Scientist: How does a nanobody grip a patch of cytochrome P450 where aromatic rings and prolines lie among charged side chains, much of it on loops? It has to cover greasy surfaces while leaving polar groups with partners.

The target sequence is: MAEKDILGTASDDPVAAKWQVVRDMDANLIDKALVEAAYANPALRALFPLVSHGSLQFSRCTRFPWSQDLPSIFPYDGERHFRVRRLHEPRGSGREQIGGPVTADEAVELVASHLPAGCGPALDGTPDDLESLS

The starting nanobody is: QVQLQESGGGLVQAGGSLRLSCAASGSTSSIYAYGWYRQAPGKEREQVAGILFKALTQYADSVKGRFTISRDNDTVYLQMNSLKPEDTAVYYCAAYSPTGGRGVSYKRYWGQGTQVTVSS

Colleague: We can compare each variant with its parent, the best design so far. All structures and outcomes here are predictions, with no experiment behind them. Numbering runs sequentially along each chain and follows no antibody scheme.

Scientist: What does G50I/Y96S do, in CDR2 and CDR3?

Colleague: Computed binding goes down sharply. In the parent, Gly50 grazes target Phe64, while Tyr96 rests against target Phe64 and Pro65. The variant cannot be placed reliably on the target. Added bulk, the lost ring or both could be responsible.

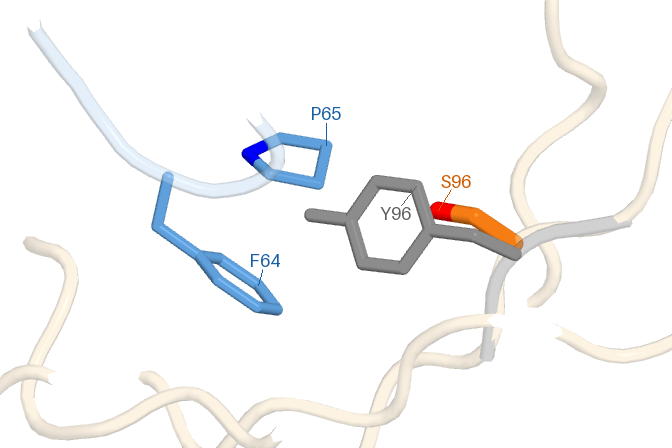
Y96S is shown by target Phe64 and Pro65, with the variant laid onto the parent's pose, the old side chain gray, the new one orange and target residues blue. In every panel, a dashed line is a polar contact in that particular model; some don't hold up in repeat predictions, and the text doesn't count them.

Scientist: And G103P, in CDR3?

Colleague: Predicted affinity is essentially unchanged. Glycine skims target Asp69, whereas proline lies against target Ser134. Proline restricts the backbone, but neither that nor the new contact brings an evident gain, so the parent stays.

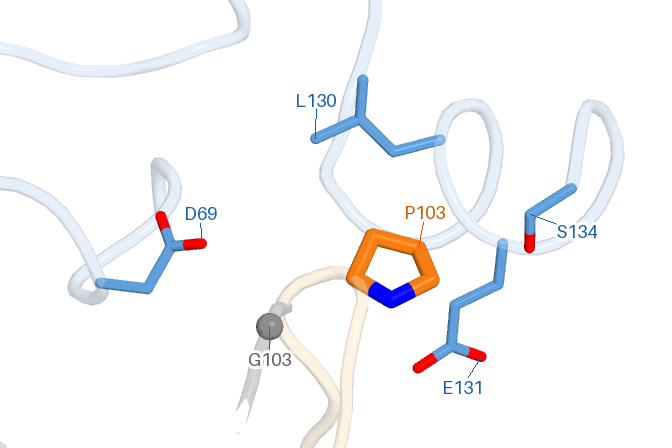
G103P appears with target Asp69, Leu130, Glu131 and Ser134.

Scientist: What about R108Y, farther along that loop?

Colleague: It is inferior by the score. Arginine's salt bridge to target Asp128 becomes a hydrogen bond and packing from tyrosine. Binder Tyr32 and Phe53 gain contacts, while binder Gln58, Val104 and Ser105 lose some. A neutral ring may suit the carboxylate less well, though those wider shifts cloud the explanation.

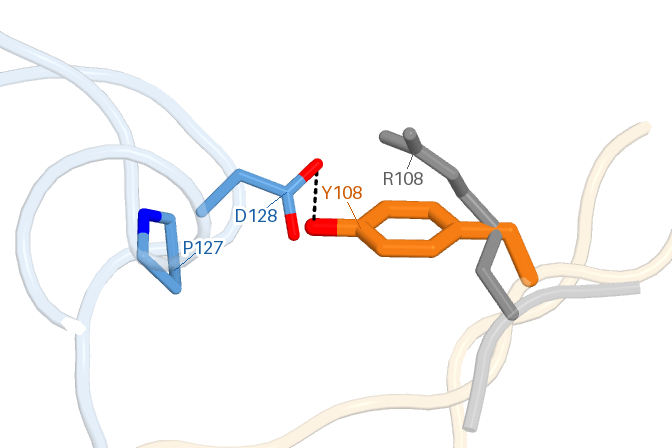
R108Y is drawn beside target Pro127 and Asp128.

Scientist: How does I51V fare in CDR2?

Colleague: Computed binding holds about level. Isoleucine and valine both only brush target Phe64, so trimming a carbon here probably changes little at the interface. Isoleucine stays.

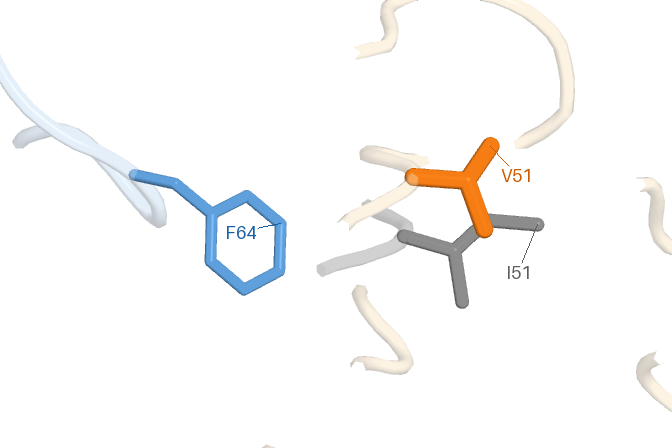
I51V is shown with target Phe64.

Scientist: And A33G, in CDR1?

Colleague: The score hardly distinguishes it from the parent. Alanine's methyl group sits against target Phe64, and glycine makes no lasting contact. That small contact seems dispensable, but the mutation is not carried forward.

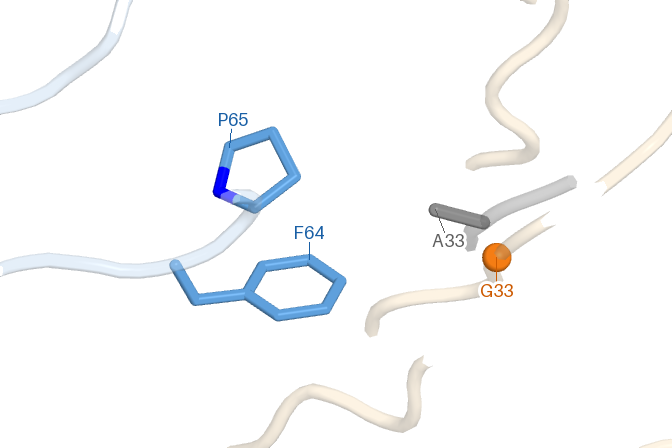
A33G appears near target Phe64 and Pro65.

Scientist: What happens with Y34M/P98L, in CDR1 and CDR3?

Colleague: Predicted affinity increases, and this becomes the parent. Binder position 34 only grazes target Phe64 as either residue. Pro98 has no consistent partner, but its replacement leucine reaches target His88. Meanwhile, binder Val104 loses target Ser67, and binder Ser105 loses its hydrogen bonds to target Glu131. New packing or a freer loop might outweigh those losses, but neither mutation can be credited alone.

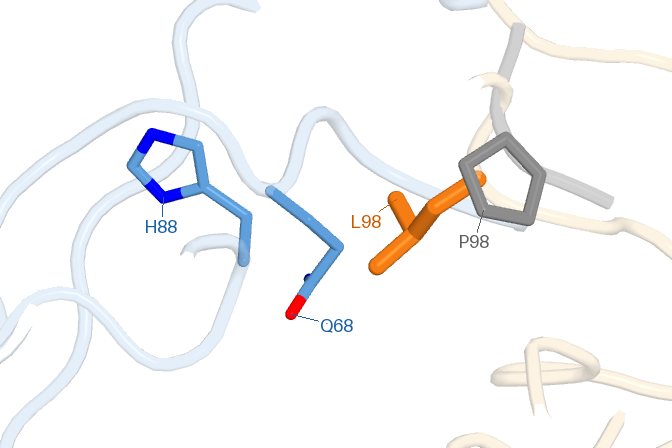
P98L is drawn with target Gln68 and His88.

Scientist: What about L52I/Y106S, in CDR2 and CDR3?

Colleague: That variant is far inferior by the score. The parent's Leu52 lies against target Trp66 and Gln68. Its Tyr106 meets target Pro127 and makes a backbone hydrogen bond with target Glu131. No dependable binding arrangement emerges afterward, and we cannot separate isoleucine's different branching from the loss of the ring.

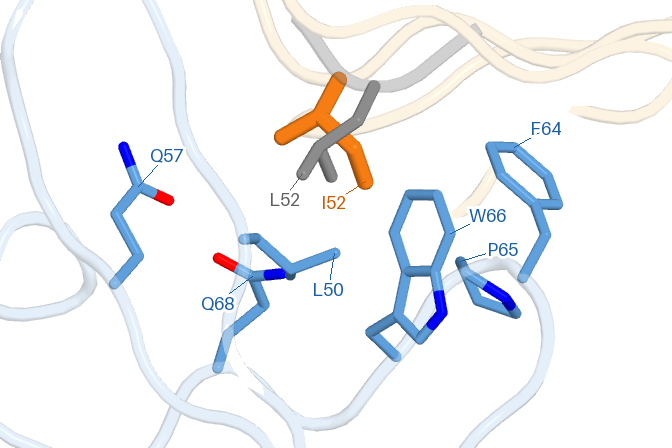
L52I is shown among target residues including Leu50, Trp66 and Gln68.

Scientist: How does G50N compare?

Colleague: Computed binding goes down. Asparagine presses against target Phe64, which glycine only skims. Binder Ser105 and Tyr106 gain contacts, but binder Gln58 loses its hydrogen bond to the target Phe64 backbone, and binder Arg108 loses its salt bridge to target Asp128. A side chain here may nudge the nanobody out of register.

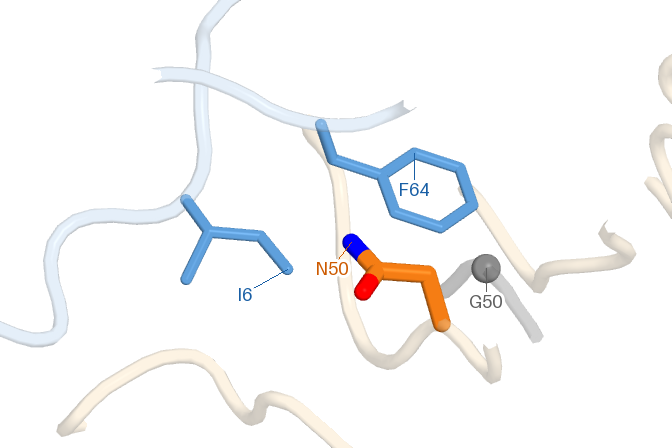
G50N appears beside target Ile6 and Phe64.

Scientist: And G50V/Y106N?

Colleague: Predicted affinity decreases steeply, with no trustworthy pose to inspect. Valine adds a branched side chain near target Phe64, while asparagine replaces the ring that meets target Pro127. Crowding and lost packing are both plausible causes.

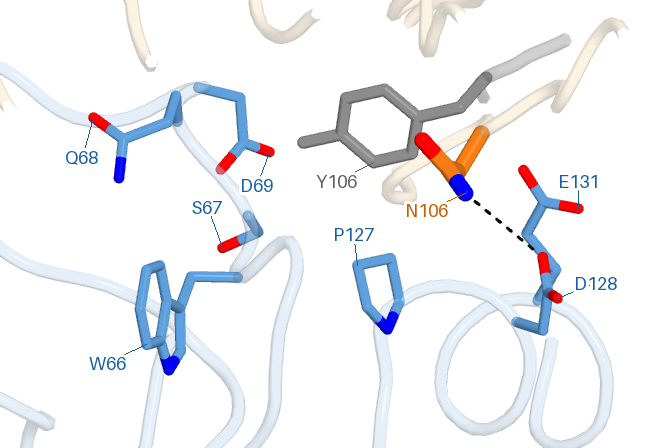
Y106N is drawn with target residues including Pro127, Asp128 and Glu131.

Scientist: What does G50Y do by itself?

Colleague: Computed binding goes down a long way. Where glycine allows a light touch on target Phe64, tyrosine leaves no convincing complex. This mutation is enough alone, and together with the asparagine result it suggests that binder position 50 has to leave room for the target's ring.

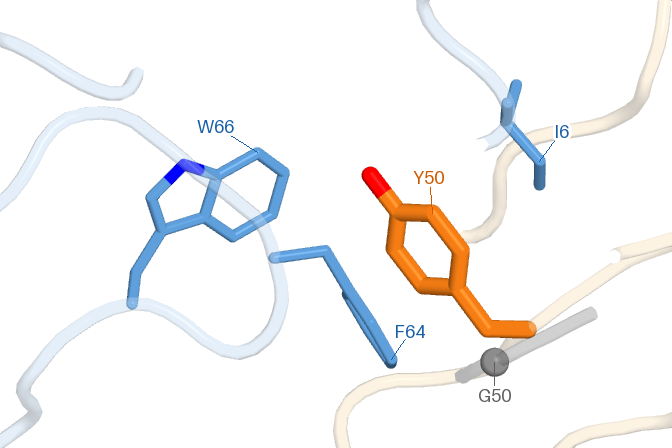
G50Y is shown with target Ile6, Phe64 and Trp66.

Scientist: What about L56R/Y106F, in CDR2 and CDR3?

Colleague: Predicted affinity decreases greatly, and the pose becomes uncertain. The parent's Leu56 nestles against target Leu50 and Trp66, where a long, charged arginine may fit poorly. Phenylalanine keeps the ring that meets target Pro127 in the parent but lacks its hydroxyl. Even that conservative change cannot be cleared, because the mutations come together.

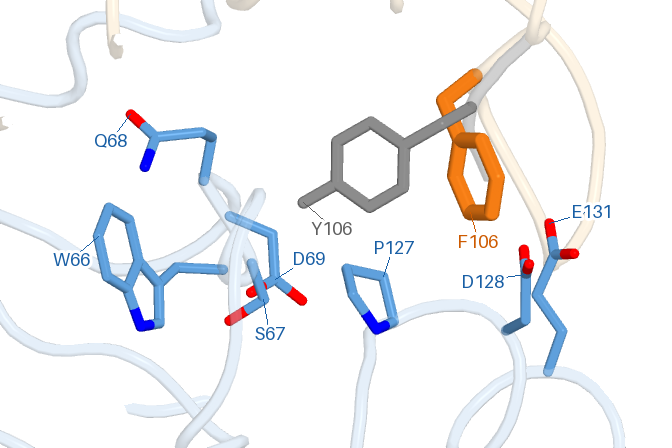
Y106F is laid onto the parent's pose near target residues including Pro127, Asp128 and Glu131.

Scientist: How does A55T fare in CDR2?

Colleague: It roughly ties with the parent by the score. Alanine scarcely reaches target His53, while threonine rests on it and hydrogen-bonds to target Ser52. Binder Val104 also regains target Ser67. These added contacts do not explain the flat result, and alanine stays.

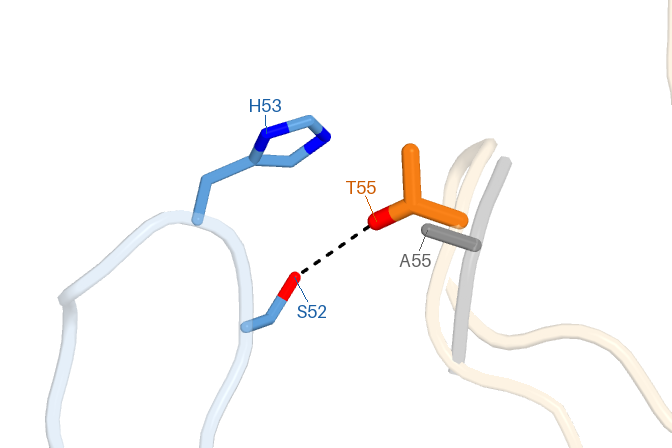
A55T appears with target Ser52 and His53.

Scientist: And L56N, next door?

Colleague: Computed binding goes up, so L56N joins Y34M/P98L in the parent. Asparagine keeps leucine's packing against target Leu50 and Trp66, and adds hydrogen bonds to target Lys18 and the backbone of target Val51. Its compact amide can both donate and accept, which probably suits this partly polar spot. Elsewhere, binder Leu52 meets target Leu50, binder Gln58 hydrogen-bonds to the target Thr62 backbone, and binder Val104 recovers target Ser67.

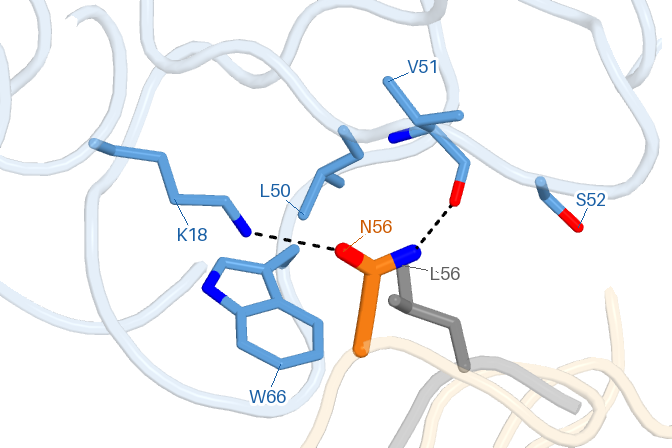
L56N is drawn among target Lys18, Leu50, Val51, Ser52 and Trp66.

Scientist: What does G100P do in CDR3?

Colleague: Predicted affinity barely moves. Glycine brushes target His88 and Pro90, and proline brushes only the histidine, while binder Val104 picks up target Arg60. This seemingly peripheral position tolerates a stiffer residue, but the parent keeps glycine.

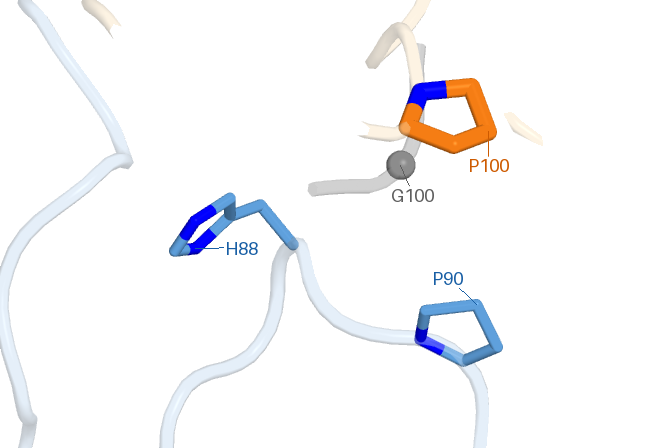
G100P is shown near target His88 and Pro90.

Scientist: What about F53G, in CDR2?

Colleague: It is superior by the score and becomes the parent. Phenylalanine makes only glancing contact with target Ser52, Gln57 and Leu87, and glycine retains just the touch on the serine. The contacts do not account for the gain. Perhaps shedding a poorly used ring, or freeing the backbone, lets the loop settle.

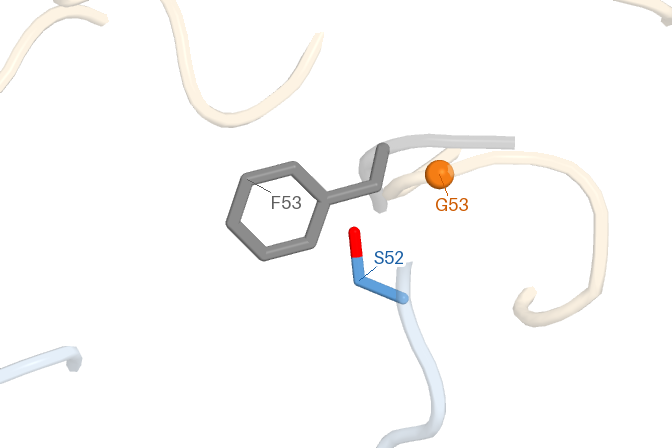
F53G appears beside target Ser52, with the old binder laid onto the new pose.

Scientist: How does A55I/G100P compare?

Colleague: Computed binding stays about the same. Alanine now sits against target Met25, and isoleucine extends that contact to target Val51. Proline settles against target Pro90, which glycine only skims. The extra nonpolar contact yields no clear benefit, and neither mutation is kept.

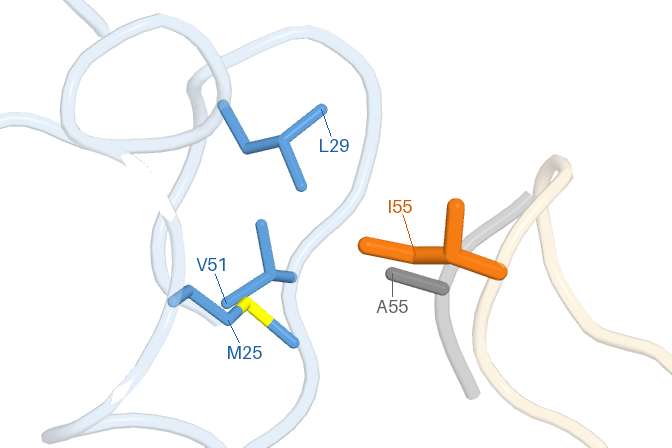
A55I is drawn with target Met25, Leu29 and Val51.

Scientist: And K54D/Q58D, both in CDR2?

Colleague: There is no appreciable change in predicted affinity, so the parent stands. Binder position 54 has no stable partner either way. At binder position 58, aspartate keeps glutamine's packing against target Arg63 and Trp66 and its hydrogen bond to the target Phe64 backbone. It adds a salt bridge to that arginine and packing against that phenylalanine, but loses the bond to the target Thr62 backbone. Binder Ala33 also loses target Phe64. The gains and losses may cancel.

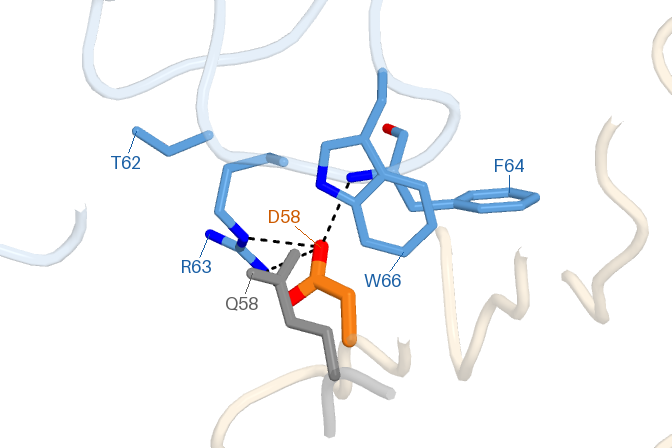
Q58D is shown with target Thr62, Arg63, Phe64 and Trp66.

Scientist: Which design comes out best overall?

Colleague: The one carrying Y34M/F53G/L56N/P98L. It is far superior to the start by the score, and its interface is predicted with confidence.

Its sequence is: QVQLQESGGGLVQAGGSLRLSCAASGSTSSIYAMGWYRQAPGKEREQVAGILGKANTQYADSVKGRFTISRDNDTVYLQMNSLKPEDTAVYYCAAYSLTGGRGVSYKRYWGQGTQVTVSS

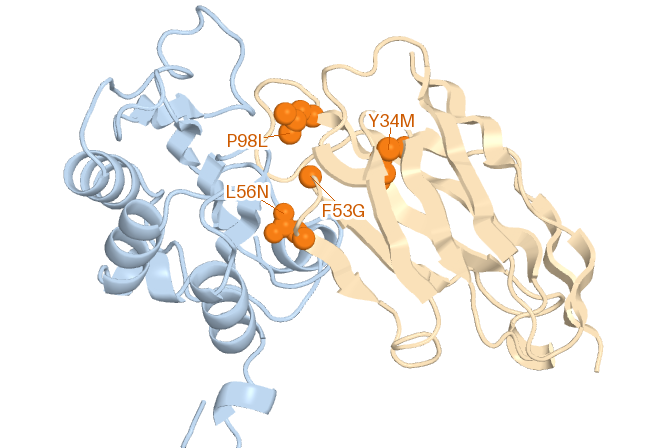
The whole final complex shows the target in pale blue and the binder in pale orange, with side chains that differ from the start as orange spheres.

Scientist: So what does this target want from a binder?

Colleague: The predictions favor aromatic and aliphatic cover for the target loop from Phe64 to Gln68. Binder Tyr32, Tyr37, Leu52, Tyr96, Leu98 and Val104 supply it, although none is tested alone. They also favor polar partners beside that packing: a compact amide at binder position 56 for target Lys18 and the Val51 backbone, and glutamine or aspartate at binder position 58 for the target loop's backbone.

Near target Pro127 and Asp128, they support keeping binder Tyr106, though every replacement comes with a second mutation. Arginine is preferred to tyrosine at binder position 108, even though its salt bridge is not among the final contacts. Glycine is preferred to phenylalanine at binder position 53, while extra contacts at binder positions 55, 100 and 103 offer little. Above all, the predictions favor leaving space beside target Phe64 by keeping binder Gly50 and avoiding bulk there.